# Substitutions at a nanobody–thioredoxin interface

Target, thioredoxin: MPSPIQVTDFSFEKEVVNSEKLVLVDFWAPWCGPCRMISPVIDELAQEYVEQVKIVKINTDENPSISAEYGIRSIPTLMLFKDGKRVDTVIGAVPKSTLTNALKKYL

Starting binder, a 116-residue nanobody (VHH): QVQLVESGGGLVQPGGRLRLSCAASGFTFPIQVAQWYRQSPGTERELVAAIVIDRGTADYGDSVKGRFTISRDNAKTTVYLEMNSLKPEDTATYYCSAIDEDGKYWGRGTQVTVSS

Co-folded model of the target and the binder:
């Protein structure tokens, strides 16, 4: 069953920057209620786009380096990476259609 | 002009130790996180250690846990990497990196060679 991959400051380059696929990164934390609300949507996208998109999650409390590098000021924040570069950012617990439309721009 | 200057690299025998230094200057904003990366020829660059500057909280890659210690001296704006129990696999160019609110900055690297 495809599901989001948990990444850390130490695995981010391998899993996100060096990925050949479009990557959706979910910046979250355990204390974040809206992050919990969007989590089922992220799980659905991981299944629906398993062949086209790599979906990862990173806990901002435990991973300050990547959080600082990408200037994460609020969560949830969802970023799209293509060819190792950030190409889009979606802030907040948005509807699924907002995320699918964002993905389709880069597929 | 932001600068990060590494020093302390060299040739050491297996089981030996080295201490790397990274002197930081020219930052307009406080450094949030400092890091040590390494890269061997033909491999991808690897984050080995990171420290949150204001709190002093450190974390390490699995390959170096228990052997390497990252620290900082905020008065000197310097970050250190204490490397113990060195192995031939630790042979690499070691790069200091620092992140402030404007971006991420890199040093030029210092060579560490672990060989008998």
């Amino acid at each position: 069953m495809p599901s989001p991959i948990q990444v850390t400051d130490f695995s981010f380059e391998k899993e996100v920057v060096n990925s050949e696929k479009l990557v959706l990164v979910d910046f979250w934390a355990p204390w974040c209620g809206p992050c919990r609300m969007i989590s089922p949507v992220i799980d659905e996208l991981a299944q629906e786009y398993v062949e086209q998109v790599k979906i990862v999650k990173i806990n901002t409390d435990e991973n300050p380096s990547i959080s600082a590098e990408y200037g994460i000021r609020s969560i949830p924040t969802l970023m799209l990476f293509k060819d190792g570069k950030r190409v889009d950012t979606v802030i907040g617990a948005v509807p699924k259609s907002t995320l699918t439309n964002a993905l389709k721009k880069y597929l | 002009q932001v600068q990060l200057v590494e020093s302390g690299g060299g040739l050491v025998q297996p089981g030996g130790r080295l201490r790397l230094s990274c002197a930081a200057s020219g930052f307009t904003f406080p450094i949030q996180v400092a890091q040590w990366y390494r890269q061997s020829p033909g491999t991808e660059r690897e984050l080995v250690a990171a420290i949150v500057i204001d709190r002093g909280t450190a974390d390490y890659g699995d390959s170096v846990k228990g052997r390497f210690t990252i620290s900082r001296d905020n008065a000197k704006t310097t970050v250190y990497l204490e490397m113990n129990s060195l192995k031939p696999e630790d042979t690499a160019t070691y790069y200091c990196s620092a992140i402030d609110e404007d971006g991420k900055y890199w040093g030029r690297g210092t060579q560490v060679t672990v060989s008998s």

The site on thioredoxin combines a helical stretch carrying P64, S65, A68 and E69 with a neighbouring patch that includes loop residues D9 and F10 and helix residue N18. Numbering is sequential along each chain and follows no antibody scheme.

In the starting complex, binder V33 and Q35 in CDR1 meet target S65, the latter through a hydrogen bond. In CDR2, V52 rests on target P64 and D59 on target F10. In CDR3, I99 lies against target A68 and E69, while K104 forms a salt bridge with that glutamate. From the framework, L47 covers target D9 and F10, and E44 hydrogen-bonds to target N18.

All structures and outcomes are computational predictions, untested by experiment. Each variant is made from and compared with the baseline, the best design up to that point.

## 1. V52->T

This CDR2 substitution replaces one methyl group of the valine resting on target P64 with a hydroxyl. The variant ranks better and becomes the baseline.

T52 keeps the proline contact, while binder Q32 now reaches target A68 and binder V33 reaches P64. Threonine preserves the branched shape of valine, and its polarity may suit a partly exposed position.

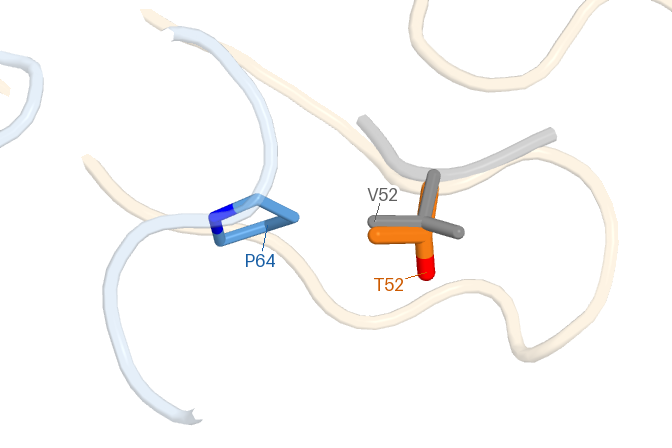
V52->T beside target P64, with the old side chain in gray, the new one in orange and the target in blue. In every panel, a dashed line is a polar contact in that particular model; the description keeps to bonds found in a majority of the models.

## 2. Q32->R, D54->E and D102->R

Binder Q32 in CDR1 lies against target A68, whereas D54 in CDR2 and D102 in CDR3 have no consistent partner. The combination ranks far lower and is dropped.

The binder shifts, with R32 contacting target A68 and E69 and hydrogen-bonding to the E69 backbone. E54 only grazes target R73, and R102 finds no stable contact. Binder E44 loses its bond to target N18, and binder D59 approaches target D9. Repulsion between these two aspartates may contribute, but no single substitution can be blamed.

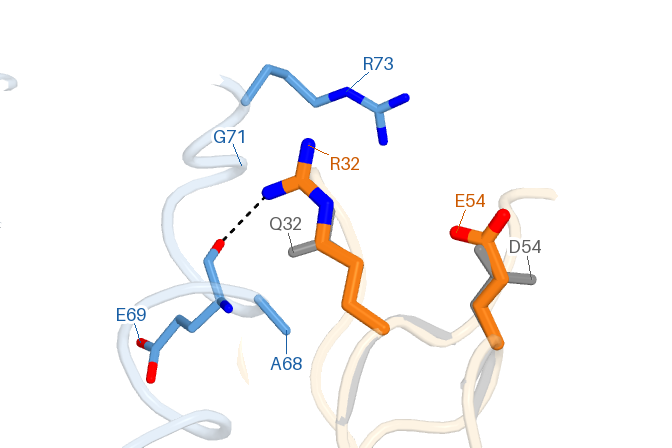
Q32->R and D54->E near target A68, E69 and R73, with the old binder overlaid on the new pose.

## 3. Q32->R

Here arginine alone replaces the glutamine that touches target A68. The modelled interaction gets much weaker, so the baseline keeps Q32.

R32 hydrogen-bonds to the backbone of target E69, but both it and binder I99 lose contact with A68, which binder V33 picks up. Again the bond to target N18 disappears and binder D59 nears target D9. In this background, the rearrangement appears to cost more than the new hydrogen bond provides.

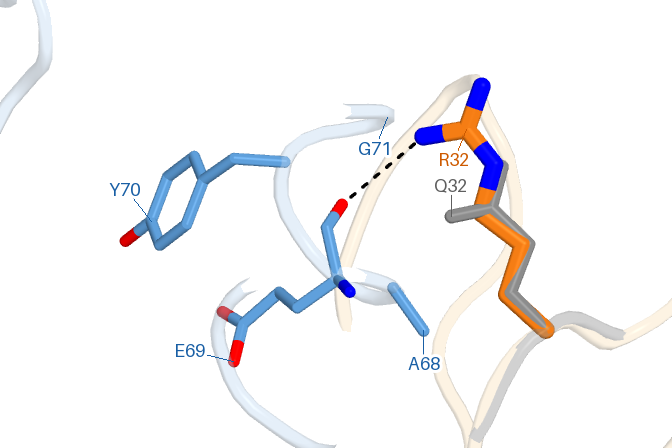
Q32->R near target A68, E69, Y70 and G71, with the old binder overlaid on the new pose.

## 4. D59->G

Glycine removes the CDR2 side chain that leans on target F10. This variant ranks far worse and is set aside.

G59 hardly reaches the ring, and binder K104 loses its close packing against target E69. Reduced coverage of F10 is a likely cause, perhaps compounded by the flexibility of a glycine backbone.

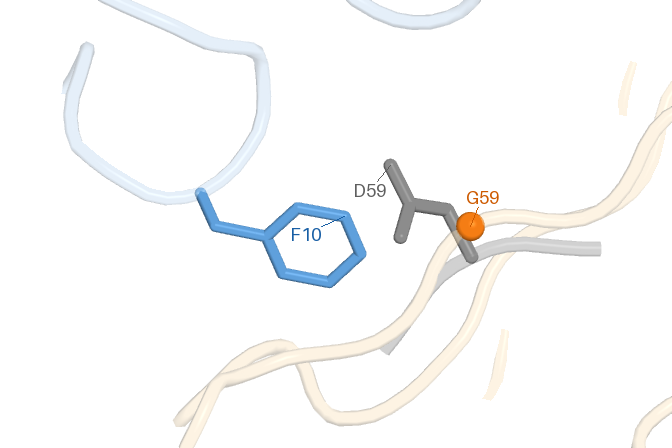
D59->G beside target F10.

## 5. T52->L, D59->I and E101->W

Hydrophobic side chains replace binder T52, which touches target P64, D59, which touches target F10, and CDR3 residue E101, which brushes target R73. The result ranks far below the baseline, which stands.

No reliable pose emerges, so contacts cannot explain the loss. Added hydrophobicity is evidently not sufficient, even opposite a proline and a phenylalanine.

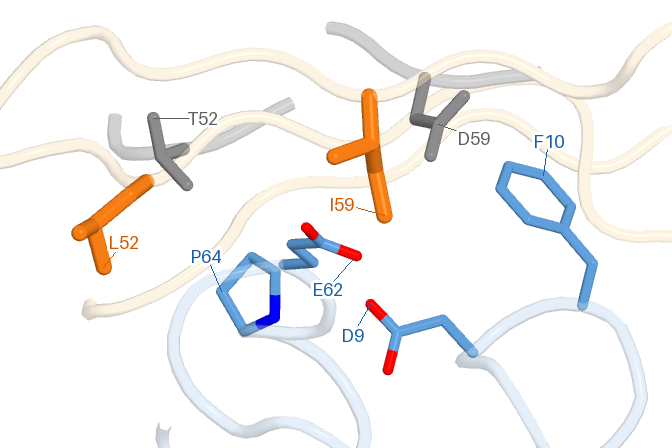
D59->I and T52->L near target D9, F10, E62 and P64.

## 6. I99->S

A small polar residue replaces the CDR3 isoleucine that spans target A68 and E69. The modelled interaction gets weaker, and I99 stays in the baseline.

S99 touches only E69. Binder Q32 trades its packing on A68 for hydrogen bonds to the backbone of target A68 and E69, binder V33 moves from P64 to A68, and the bond to target N18 is lost. The new polar contacts apparently do not make up for these losses.

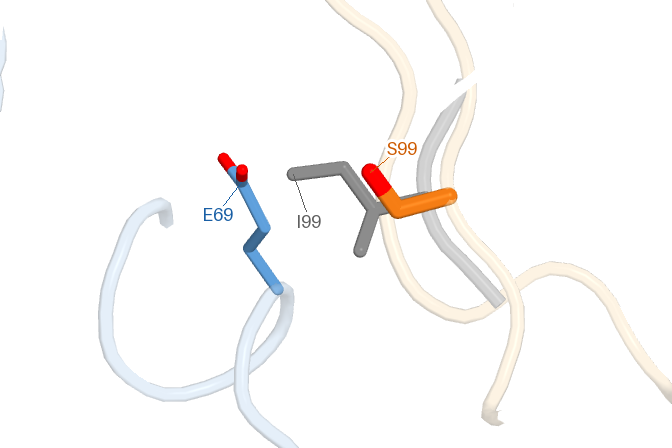
I99->S beside target E69, with the old binder overlaid on the new pose.

## 7. T52->N, E101->F and K104->R

In the baseline, binder T52 sits on target P64, E101 skims target R73, and K104 pairs with target E69. With all three replaced, the design ranks much worse and is discarded.

The binder cannot be placed with confidence. Arginine retains the positive charge at position 104, but whether it could maintain the salt bridge is unresolved, as is the contribution of each substitution.

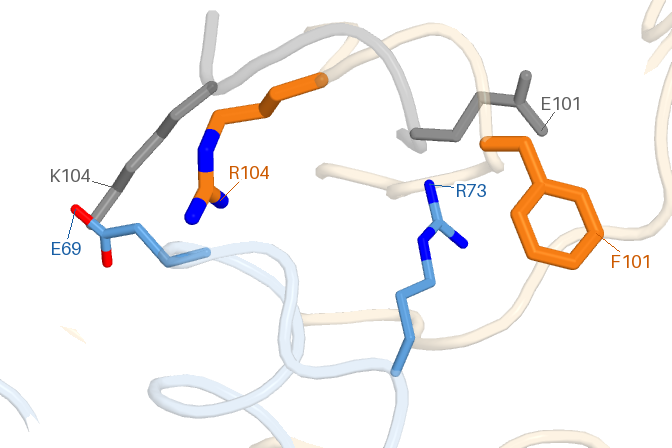
K104->R and E101->F near target E69 and R73.

## 8. Q32->A, I99->L and K104->P

These binder positions all face one end of the target helix: Q32 contacts A68, I99 contacts A68 and E69, and K104 forms the salt bridge to E69. The variant ranks far lower, leaving the baseline unchanged.

There is no dependable pose to inspect. Proline cannot form a salt bridge and restricts the CDR3 backbone, which makes it a plausible contributor, although its effect is not isolated.

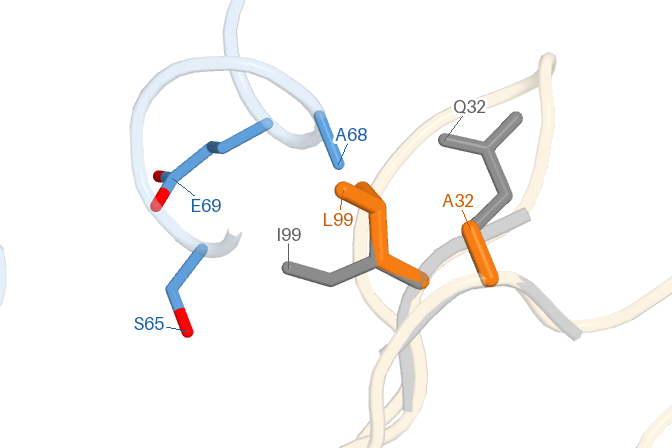
I99->L and Q32->A near target S65, A68 and E69, with the variant overlaid on the earlier pose.

## 9. I99->R

A long, positively charged side chain replaces the isoleucine lying against target A68 and E69. The modelled interaction becomes far weaker, and the substitution is not kept.

The pose is too uncertain to assign contacts. Although target E69 offers an opposite charge, arginine may be too large for this space, which would fit the milder loss with serine.

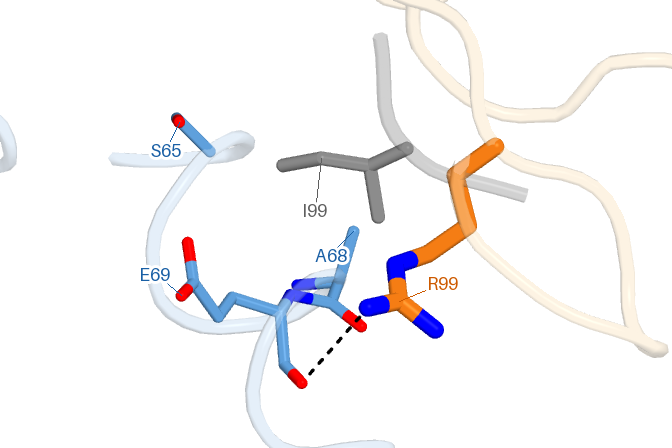
I99->R near target S65, A68 and E69.

## 10. D59->R

This substitution reverses the charge of the binder residue next to target F10. The design ranks lower, so D59 remains.

R59 still lies against F10 and adds a hydrogen bond to the backbone of target E62, so the contacts do not account for the decline. The loss is smaller than with glycine, consistent with some value in keeping the ring covered.

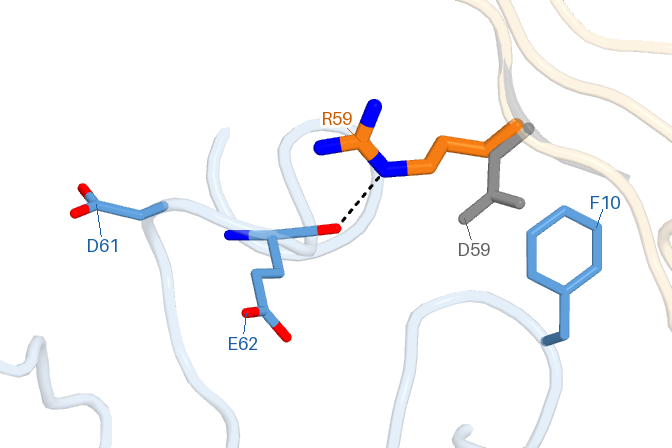
D59->R near target F10, D61 and E62.

## 11. Q32->R, I99->S and D102->R

Three previously tried substitutions are combined. Beforehand, binder Q32 touches target A68, I99 touches A68 and E69, and D102 has no lasting contact. The variant ranks higher, and all three pass into the baseline.

R32 rests on target A68 and hydrogen-bonds to the E69 backbone, while S99 only grazes E69. Binder V33 and Q35 now engage that glutamate, by packing and a hydrogen bond respectively. Framework R45 gains a salt bridge to target E13, although the bond to target N18 and the V33 contact with target P64 are lost.

Q32->R and I99->S each rank worse alone, so their effects depend on context. A smaller residue at 99 may let the binder settle into a pose that accommodates R32. R102 has no stable partner, but a longer-range attraction to this acidic site cannot be excluded.

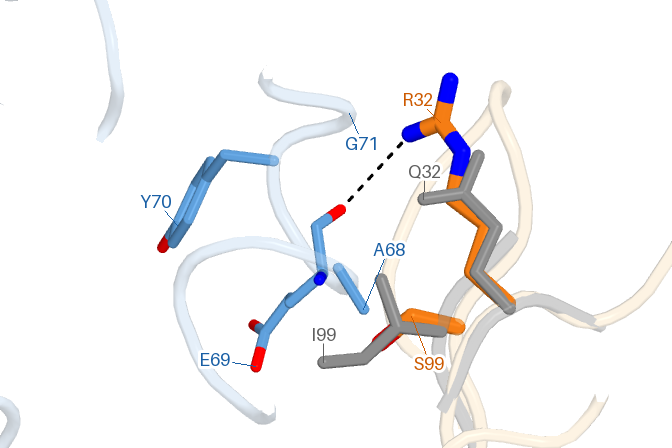
Q32->R and I99->S near target A68, E69, Y70 and G71, with the old binder overlaid on the new pose.

## 12. R32->L, V33->A and S99->I

Binder R32 contacts target A68 and the E69 backbone, V33 lies on target S65 and E69, and S99 lightly touches E69. Changing the first two and restoring isoleucine at the third makes the modelled interaction much weaker. The baseline holds.

No trustworthy pose results. Lost hydrogen bonding at 32, reduced packing at 33 and renewed bulk at 99 are all possible causes.

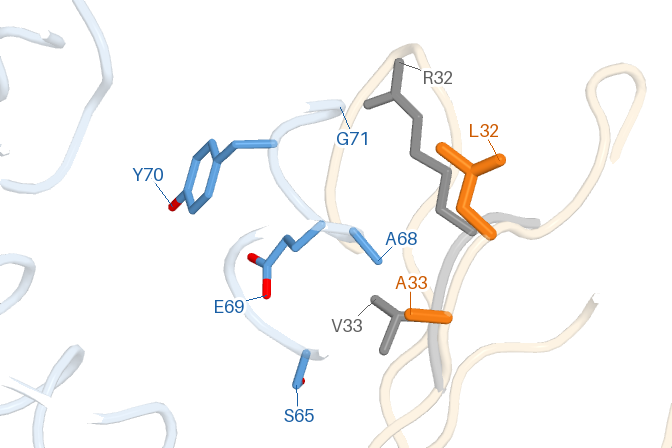
R32->L and V33->A near target S65, A68 and E69, with the variant overlaid on the earlier pose.

## 13. R32->L

Leucine alone replaces the arginine that lies on target A68 and bonds to the E69 backbone. The variant ranks far worse, and R32 is retained.

L32 scarcely reaches A68, and its side chain cannot donate a hydrogen bond. In this background, the position seems to need the reach or polar tip of arginine.

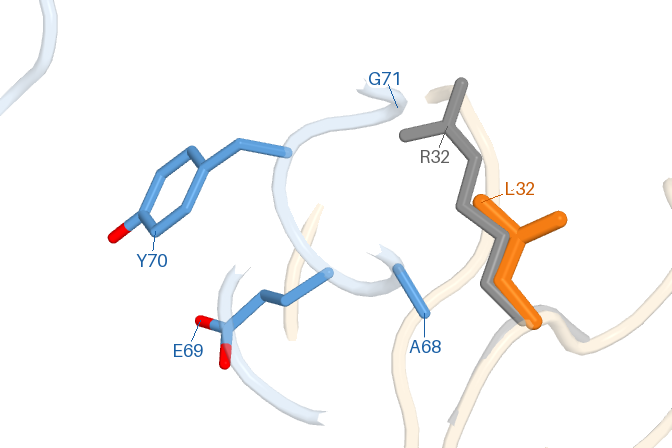
R32->L near target A68, E69, Y70 and G71.

## 14. A50->Y

A large aromatic residue replaces a CDR2 alanine in marginal contact with target S65. The modelled interaction gets stronger, and Y50 joins the baseline.

The tyrosine lies against target D9, F10, P64 and S65 and hydrogen-bonds to D9, probably filling a gap between the loop and the helix. Binder V33 gains contact with target A68, and S99 settles against target E69. Binder T57 loses a contact with target P64, while binder D59 no longer sits close to target D9, which may relieve repulsion.

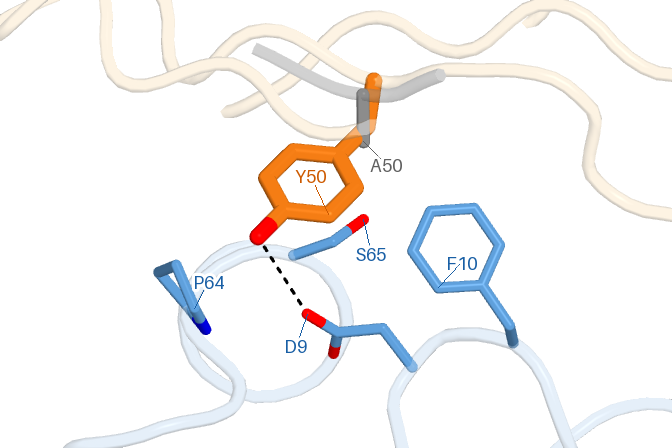
A50->Y among target D9, F10, P64 and S65.

## 15. R32->Y

Tyrosine replaces binder R32, whose steady contact in the current baseline is with target A68. This design ranks worse and is not carried forward.

Y32 keeps the A68 contact, but binder T52 loses target P64. The rigid ring may disturb the fit, and removing a positive charge near target E69 may also matter, as it could for leucine.

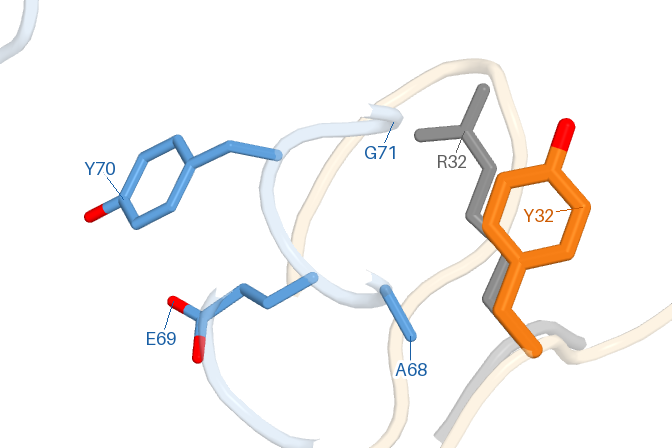
R32->Y near target A68, E69, Y70 and G71.

## 16. V33->I

Isoleucine adds one carbon to the CDR1 valine that contacts target S65, A68 and E69. The variant ranks lower, so V33 stays.

I33 touches the same residues, leaving no clear explanation in the contacts. The space may already be filled by valine.

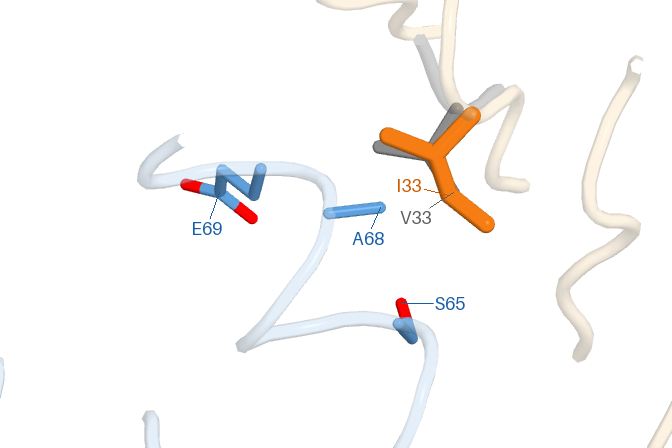
V33->I near target S65, A68 and E69.

## The final design and what the target favors

The best design overall is variant 14, which carries Q32->R, A50->Y, V52->T, I99->S and D102->R. It ranks far better than the starting nanobody, and its interface is predicted with confidence.

Final sequence: QVQLVESGGGLVQPGGRLRLSCAASGFTFPIRVAQWYRQSPGTERELVAYITIDRGTADYGDSVKGRFTISRDNAKTTVYLEMNSLKPEDTATYYCSASDERGKYWGRGTQVTVSS

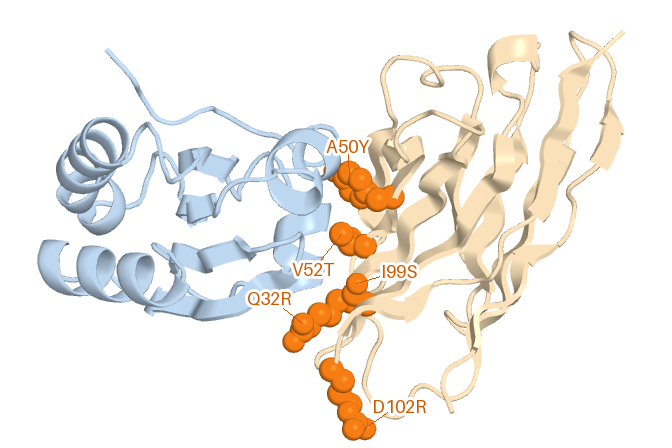
The final complex, with thioredoxin in pale blue, the binder in pale orange and side chains that differ from the start as orange spheres.

The predictions favor a binder that spans the target's D9–F10 loop and P64–E69 helical stretch while giving its acidic residues polar partners. Tyrosine at binder position 50 links the two patches, supported by compact T52 on target P64 and by L47 and D59 on target F10. Along the helix, they favor arginine at binder position 32 and valine at 33, with the benefit of R32 appearing only in designs that also carry S99 and R102. Binder Q35 hydrogen-bonds to target S65 and E69, and binder K104 and R45 pair with target E69 and E13, although none of these three is varied alone.

The predictions disfavor glycine or arginine at binder position 59, arginine at 99, extra bulk at 33, and leucine or tyrosine in place of R32. The tested combinations that put an aromatic residue at 101 or replace K104 also fare poorly. Positions 32 and 99 are best evaluated together, since substitutions that rank worse separately can belong to a combination that ranks better.